Client: My target is the bacterial chaperone NapD: MPIFSYLAIPEKNAVDEMCAELEATPHCEVITADKKEVVILVTDTPDNDTEEKLQQQLKNIKSLQSLSMTFGHADEELTREAQG

My starting antibody Fv is: VH: EVQLQESGPSLVKPSQTLSLTCSVTGDSSKKNFVSWIRKFPGNKLEYMGYISRKGITFYHPSLKSRISITRDTSKNQYYLQLNSVTTEDTATYYCARDLFEYWGQGTSVTVSS VL: DIVLTQSPATLSVTPGDSVSLSCRASQSIEELLHWYQQKSHESPRLLIKYGSDLASGIPSRFSGSGSGTDFTLSINSVETEDFGMYFCQQLFNLLFTFGGGTKLEIK

Predicted structure:
């Protein structure tokens, strides 16, 4: 099961909207502190196909400026090649 | 105010399973993200893993083959199981919530024959 | 893996002194570092969030600075209740690694 964490950077003045959209997205959970100046996104998907679909869905979130992966772990990596 | 309290046996024999409970009272309403951390003799802290509000678990890779974190949301309790313990698992065990803003008092566990 | 190196290992001071404790990360973790105090027989207490943000209920004599790889916890005019262990922790990734700690003790 692929598990990734990211630093999530919102568009200007869009932190609350970004957090709400990420929390509503299946397989996503947002880790925030009181200030929400730093937003950590954790994704946990059952397989690589679901992970790929999630990545495409995340690209469509308008309130999200960027995601920078900070941790990645996949349970089954035998048939998938990592591409940067 | 949120309060956490760890409970469980203080002595466990090698090769057995360590089972601990974190009981949470009060409500921060933001996140119910509960982590387990342990402190070894010599003041070394080790992050063990978490269970999130949505039930997503993460386990430190060094423990992944032996650890299980579960919960009962109706009781607001969170559970740690650590299988096949050795004397190296002797430590004070803590639960913590909300990105480590709230910590329990800790429970001391000795693994010894 | 991210390694956090805290220095010095032990710092002996007299109440009223001002001190600085160092935490160095083996790679940039941006500002994603927490500082904790742990007194004897107590659980860790969050002091500083995200490098510089004072946690709720923490006296203003505590402050944090730094980003990237070099972080400092400062205590202005140490009080007797401040003696104990101090730990840094990275929140850059899910390993949430802790530093080895600095013991602040009375001289």
């Amino acid at each position: 099961m692929p598990i990734f964490s990211y630093l999530a950077i919102p568009e200007k003045n869009a932190v609350d909207e970004m957090c709400a959209e990420l929390e509503a997205t299946p397989h996503c959970e947002v880790i925030t502190a009181d200030k929400k100046e730093v937003v950590i996104l954790v994704t946990d998907t059952p397989d690589n196909d679901t992970e790929e679909k999630l990545q495409q869905q995340l690209k469509n979130i308008k309130s999200l400026q960027s995601l920078s992966m900070t941790f990645g772990h996949a349970d089954e990596e035998l048939t998938r090649e990592a591409q940067g | 105010e949120v309060q956490l309290q760890e409970s469980g046996p203080s002595l466990v024999k090698p090769s057995q399973t360590l089972s601990l409970t974190c009981s949470v009272t009060g409500d921060s309403s933001k996140k119910n993200f509960v982590s387990w951390i342990r402190k070894f003799p010599g003041n070394k802290l080790e992050y063990m893993g978490y269970i999130s509000r949505k039930g997503i678990t993460f386990y430190h890779p060094s423990l992944k083959s032996r650890i299980s974190i579960t919960r009962d949301t109706s009781k607001n309790q969170y559970y740690l199981q650590l299988n096949s313990v050795t004397t190296e698992d002797t430590a004070t065990y803590y639960c913590a919530r909300d990105l480590f803003e709230y910590w329990g008092q800790g429970t001391s566990v000795t693994v010894s024959s | 893996d991210i390694v956090l190196t805290q220095s010095p290992a032990t710092l002996s001071v007299t109440p009223g002194d001002s001190v600085s404790l160092s935490c160095r990360a083996s790679q940039s973790i941006e500002e994603l570092l927490h500082w904790y105090q742990q007194k004897s027989h107590e659980s860790p207490r969050l002091l500083i969030k995200y490098g510089s943000d004072l946690a709720s209920g923490i006296p203003s004599r505590f402050s944090g600075s730094g980003s990237g790889t070099d972080f400092t916890l400062s205590i202005n005019s140490v009080e007797t209740e401040d003696f104990g262990m101090y730990f840094c922790q990275q929140l850059f990734n899910l390993l949430f690694t802790f530093g080895g700690g600095t013991k602040l003790e009375i001289k």

How does it sit?

Consultant: Every structure and outcome here is a computed prediction, untested by experiment. Binder residues carry H: or L: and are numbered sequentially along each chain; target residues have no prefix.

The Fv covers the target's strands. H:F33 and H:L99 rest on I31, while L:L94 lies against I3, S5, V42 and F71. CDR-H2 meets the acidic E23 and E29, and L:F92 makes a backbone hydrogen bond to T70.

Client: The first step is H:N32R, L:L91F and L:N93S. H:N32 has no stable contact, L:L91 grazes I40, and L:N93 rests on T70 and F71. Say whether this raises predicted binding.

Consultant: It does, and this becomes the incumbent. The pose shifts and H:R32 forms a salt bridge with D34, which may outweigh the lighter contact at L:S93. L:F91 only brushes V38 and I40.

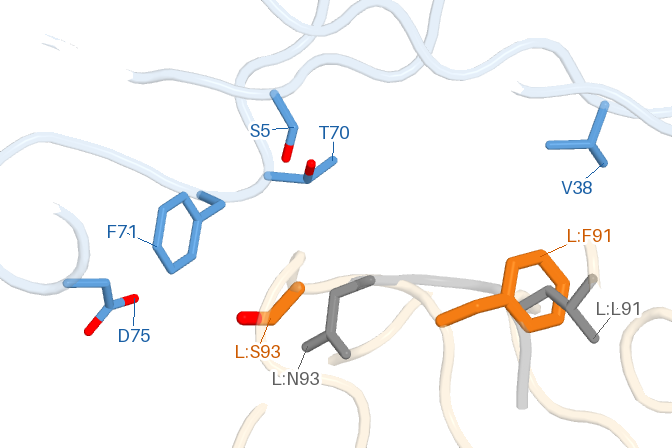
L:N93S and L:L91F near V38, T70 and F71, with old side chains gray, new ones orange and target residues blue. Here and below, any dashes link polar atoms that lie close in one sampled model; the discussion ignores those that don't recur across predictions.

Client: Next come H:F33Y, H:R53K and L:S93N. H:F33 covers I31, H:R53 pairs with E23, and L:S93 grazes T70 and F71. Does complementarity improve?

Consultant: No, predicted binding worsens. The I31 and E23 contacts survive a shift in pose, and L:N93 gains a hydrogen bond to the T70 backbone, so the contacts don't explain the loss.

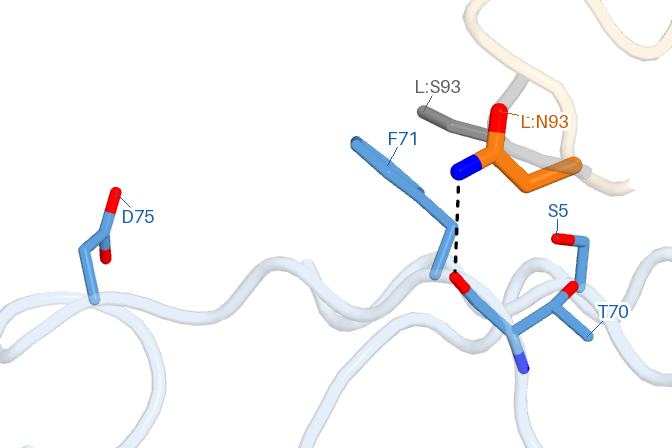
L:S93N beside S5, T70 and F71.

Client: Consider H:F33L, H:K54F, L:F91G and L:L94S. H:F33 meets I31, H:K54 bonds to the E23 and C28 backbones, L:F91 brushes V38 and I40, and L:L94 covers the V42 patch. Would binding be weaker or stronger?

Consultant: Much weaker, most likely: the model cannot place the binder reliably. Shrinking three hydrophobic side chains while removing lysine's hydrogen bonds probably takes away too much support.

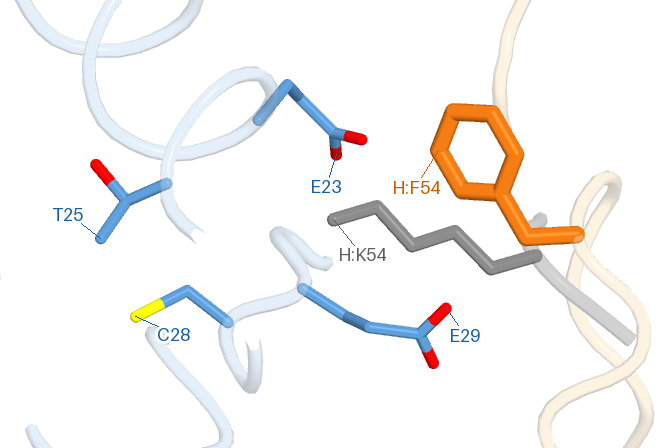
H:K54F overlaid on the incumbent's pose, near E23, C28 and E29.

Client: H:S52 hydrogen-bonds to E29, H:R97 pairs with D34, and L:Y50 leans on E37 and V38. Do H:S52E, H:R97P and L:Y50R strengthen the hold?

Consultant: No, predicted binding gets far weaker, with no dependable pose. Glutamate may repel E29, while proline removes a positive charge and could distort CDR-H3.

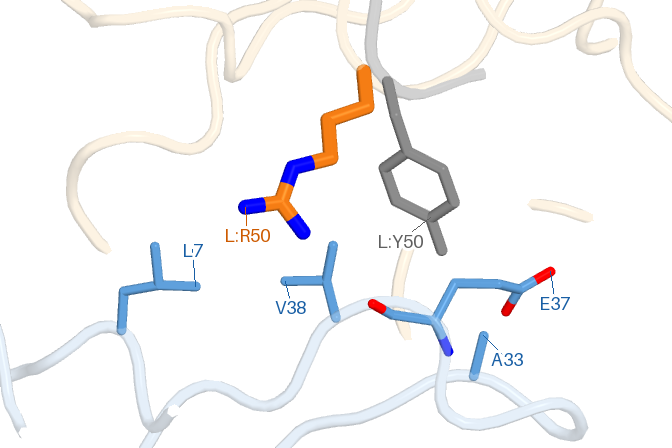
L:Y50R overlaid on the incumbent's pose, near E37 and V38.

Client: Now H:F58M, L:E30R, L:F92S and L:L94Q. H:F58 contacts I3 and F71, L:E30 grazes L7, L:F92 holds T70, and L:L94 covers its patch. Would ordering this give me a better binder?

Consultant: No, a far worse one is predicted. The pose moves, H:M58 meets L78 instead, L:R30 finds no partner, L:S92 only skims T70, and L:Q94 keeps just S5. Lost hydrophobic cover over I3, V42 and F71 is a plausible cause.

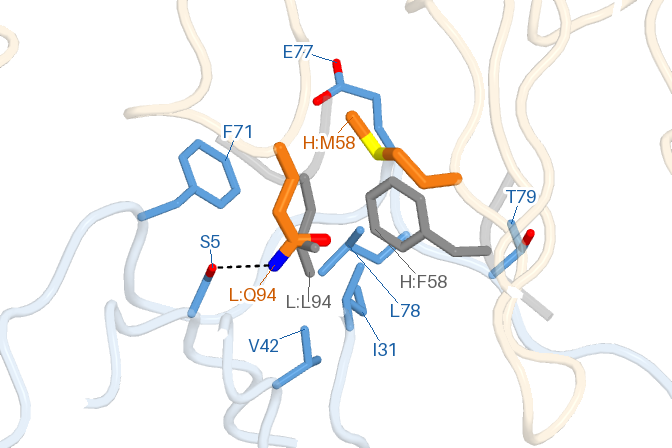
L:L94Q and H:F58M with S5, V42, F71 and L78.

Client: H:R53 pairs with E23, and H:I56 lightly touches E29 and D44. Say whether H:R53K with H:I56K raises binding.

Consultant: It does in the prediction, giving a new incumbent. H:K53 keeps the salt bridge and adds backbone hydrogen bonds with E29 and V30. H:K56 still makes little contact, but its charge may suit those acidic neighbours. H:R53K also appears in the losing second step, so its company matters.

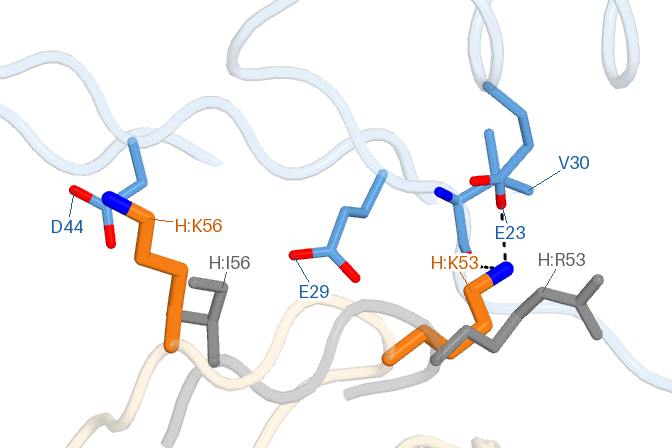
H:R53K and H:I56K among E23, E29, V30 and D44.

Client: Take H:R97T, L:L32F, L:S93L and L:L94Y. In order, the old residues pair with D34, touch V38, graze T70 and F71, and cover S5, V42 and F71. Is the fit better?

Consultant: No, modelled binding worsens sharply, and no trustworthy pose emerges. Three bulkier side chains may crowd the strands, and threonine cannot replace arginine's salt bridge.

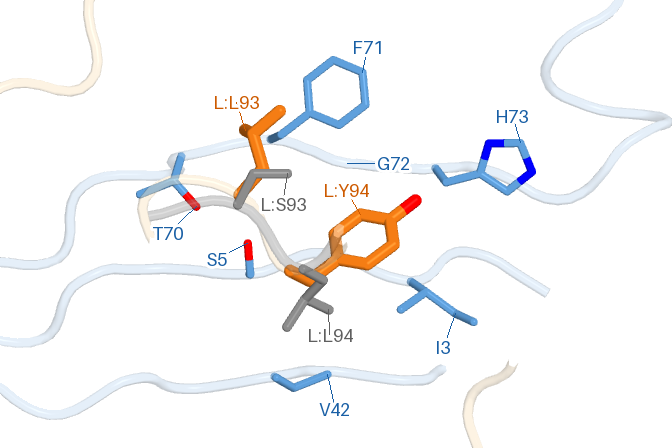
L:L94Y and L:S93L near S5, V42, T70 and F71.

Client: H:F33 lies on E29 and I31, and H:K54 bonds with E23, C28 and E29. Would H:F33L with H:K54T bind weaker or stronger?

Consultant: Weaker, by the prediction. H:L33 retains I31 and H:T54 bonds to E29, but the pose shifts and H:K53 loses its backbone bonds. Threonine is probably too short to reach the E23 and C28 carbonyls.

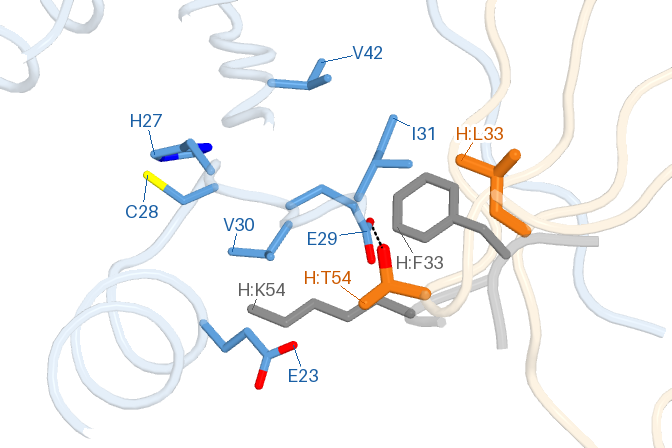
H:K54T and H:F33L with E23, C28, E29 and I31.

Client: What about H:K54N, L:Y50R and L:L94M? H:K54 has those same bonds, L:Y50 meets E37 and V38, and L:L94 covers S5, V42 and F71. Does the hold tighten?

Consultant: No, computed binding gets much weaker. L:M94 keeps the patch and adds I3, but L:R50 loses E37, and H:N54 merely brushes C28 and E29. H:K53 again loses its backbone bonds, suggesting that these neighbouring lysines work together.

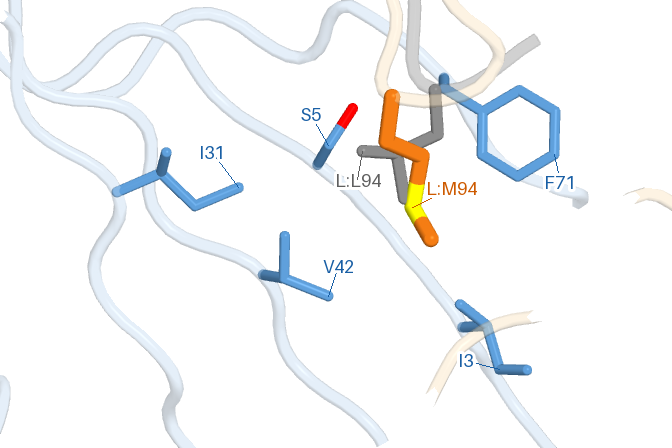
L:L94M against I3, S5, V42 and F71.

Client: Next are H:D98S, H:E101K, L:K49P and L:S93P. H:D98 skims I31 and T32, H:E101 sits near the like-charged D34, L:K49 pairs with E37, and L:S93 grazes T70 and F71. Would I be ordering a better binder?

Consultant: No, a much worse one is expected. H:S98 and H:K101 both engage D34, and L:P93 gains contacts with S5, I40 and T70. However, the E37 salt bridge goes, and the prolines may strain the light chain. Extra contacts need not mean a better design.

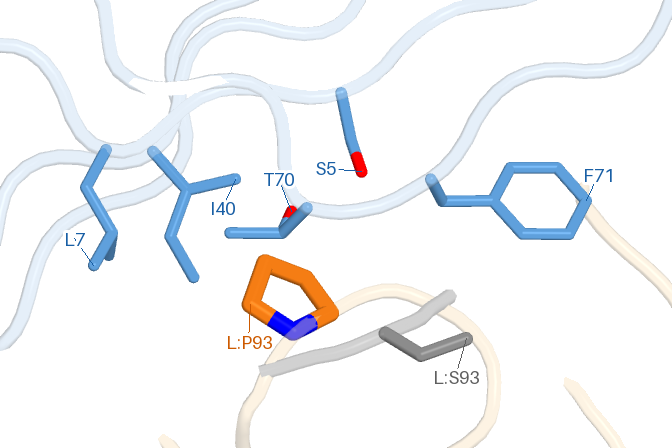
L:S93P beside S5, I40 and T70.

Client: H:K53 bonds with E23, E29 and V30, H:L99 rests on I31 and T32, and L:S93 skims T70 and F71. Say whether H:K53Y, L:S93F and H:L99K raise binding.

Consultant: They don't; predicted binding falls steeply, and the placement is uncertain. Likely costs are losing the charge facing E23 and pressing a charge against hydrophobic I31.

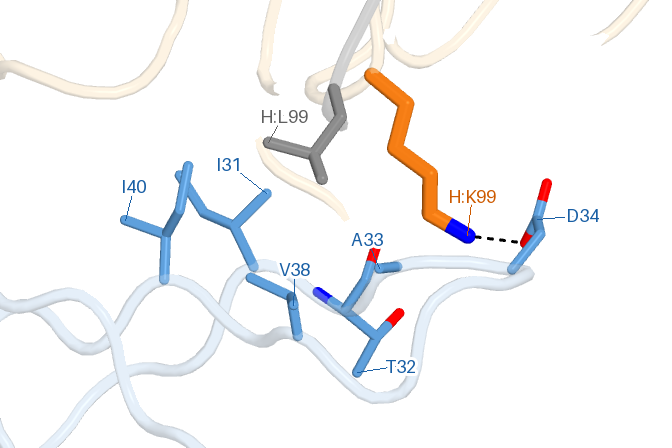
H:L99K near I31, T32 and D34.

Client: H:D98 grazes I31 and T32, H:L99 sits on both, and L:F92 holds T70. Do H:D98S, H:L99F and L:F92L improve complementarity?

Consultant: No, modelled binding worsens greatly. H:S98 brushes D34, H:F99 meets I31 and A33, and L:L92 keeps T70. The ring at H:F99 may drive the accompanying shift in pose, in which H:F33 loses E29 and H:K53 loses V30.

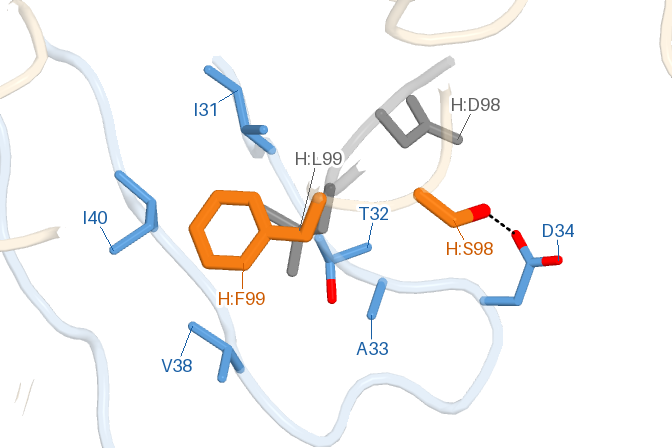
H:L99F and H:D98S with I31, T32, A33 and D34.

Client: Now H:K31S, H:F58L, L:F92Y and L:F96Y. H:F58 touches F71 and L:F92 holds T70, while the others lack stable contacts. Weaker or stronger?

Consultant: Stronger, the prediction says, so this becomes the incumbent. L:Y92 keeps the T70 contacts, H:L58 grazes I3, L:Y96 grazes I31, and H:S31 stays clear. These small changes offer no obvious explanation, and no single edit can take the credit.

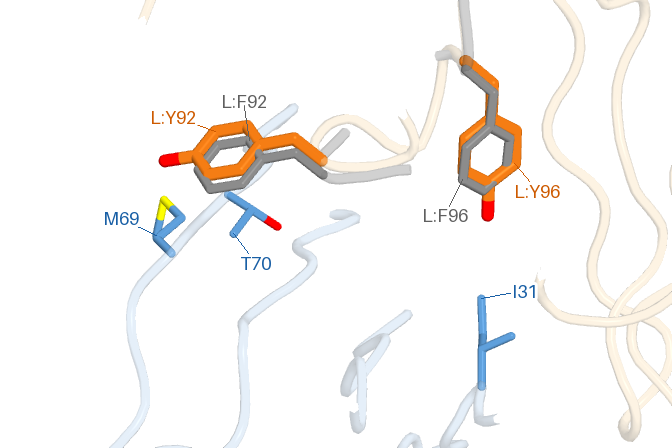
L:F92Y and L:F96Y with I31, M69 and T70.

Client: H:K30 has no lasting contact, and L:Y92 holds T70. Do H:K30T and L:Y92F strengthen the grip?

Consultant: No, predicted binding stays roughly level, and the incumbent remains. H:T30 is also free, and L:F92 makes the same T70 contacts, so the tyrosine hydroxyl seems dispensable.

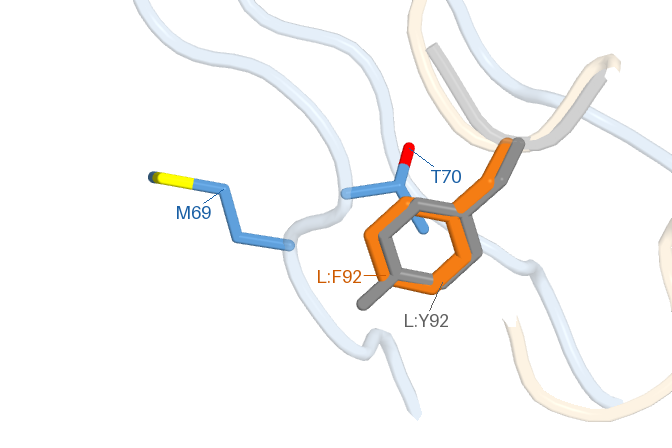
L:Y92F beside M69 and T70.

Client: H:S52 bonds to E29, and L:Y92 to T70. Would ordering H:S52R with L:Y92Q get me a better binder?

Consultant: No, the prediction is far worse. H:R52 forms salt bridges with E29 and D44, and L:Q92 keeps T70, yet packing elsewhere on V38, V42 and F71 is lost. Arginine's bulk may unseat those contacts, or the missing aromatic ring may matter.

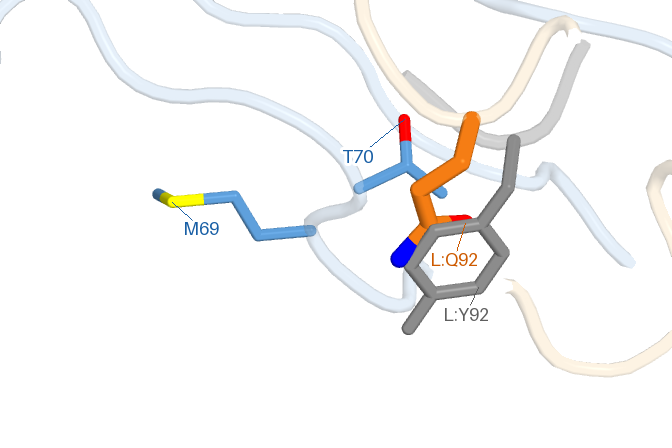
L:Y92Q beside M69 and T70.

Client: Consider H:S29I, H:K54R, L:E30T and L:E31S. H:K54 bonds with C28 and E29, L:E30 brushes L7, and the others have no regular partner. Say whether binding rises.

Consultant: It doesn't; computed binding drops a long way. Of the new residues, only H:R54 engages, bonding to the E23 and C28 backbones but losing the bond with E29. H:F33 and H:K53 also lose contacts, so arginine may fit poorly despite keeping the charge.

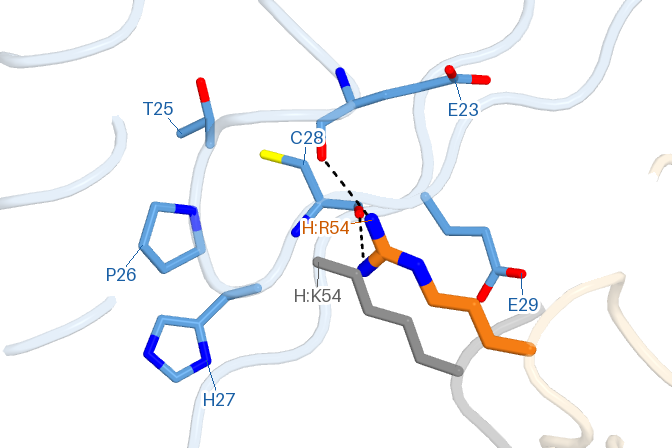
H:K54R near E23, C28 and E29.

Client: Which design is best overall?

Consultant: The one from step thirteen, predicted to bind far better than the start. It carries H:K31S, H:N32R, H:R53K, H:I56K, H:F58L, L:L91F, L:F92Y, L:N93S and L:F96Y.

Its sequence is: VH: EVQLQESGPSLVKPSQTLSLTCSVTGDSSKSRFVSWIRKFPGNKLEYMGYISKKGKTLYHPSLKSRISITRDTSKNQYYLQLNSVTTEDTATYYCARDLFEYWGQGTSVTVSS VL: DIVLTQSPATLSVTPGDSVSLSCRASQSIEELLHWYQQKSHESPRLLIKYGSDLASGIPSRFSGSGSGTDFTLSINSVETEDFGMYFCQQFYSLLYTFGGGTKLEIK

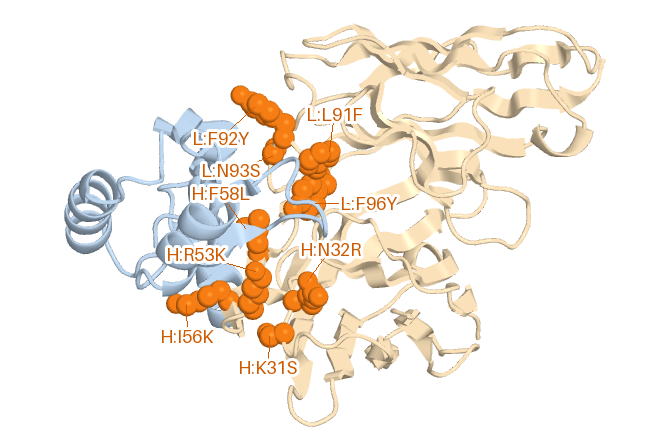
The final complex, with the target pale blue, the binder pale orange and side chains changed from the start as orange spheres.

Client: So what does this target want?

Consultant: The predictions favor positive charges facing its acidic residues: H:K53 at E23, H:K56 near D44, H:R97 at D34 and L:K49 at E37. Shape matters too, with small H:S52 and slender H:K54 supplying hydrogen bonds around E29.

Across the strands, they favor hydrophobic side chains of the present sizes: H:F33 and H:L99 on I31, L:L32 and L:Y50 on V38, and L:L94 on V42 and F71. Either L:Y92 or L:F92 suits T70.

Because the edits come in groups, individual blame is tentative. Still, the predictions argue against replacing H:K54, H:R97 or L:L94, enlarging H:S52, adding charge or bulk at H:L99, and introducing prolines around the interface.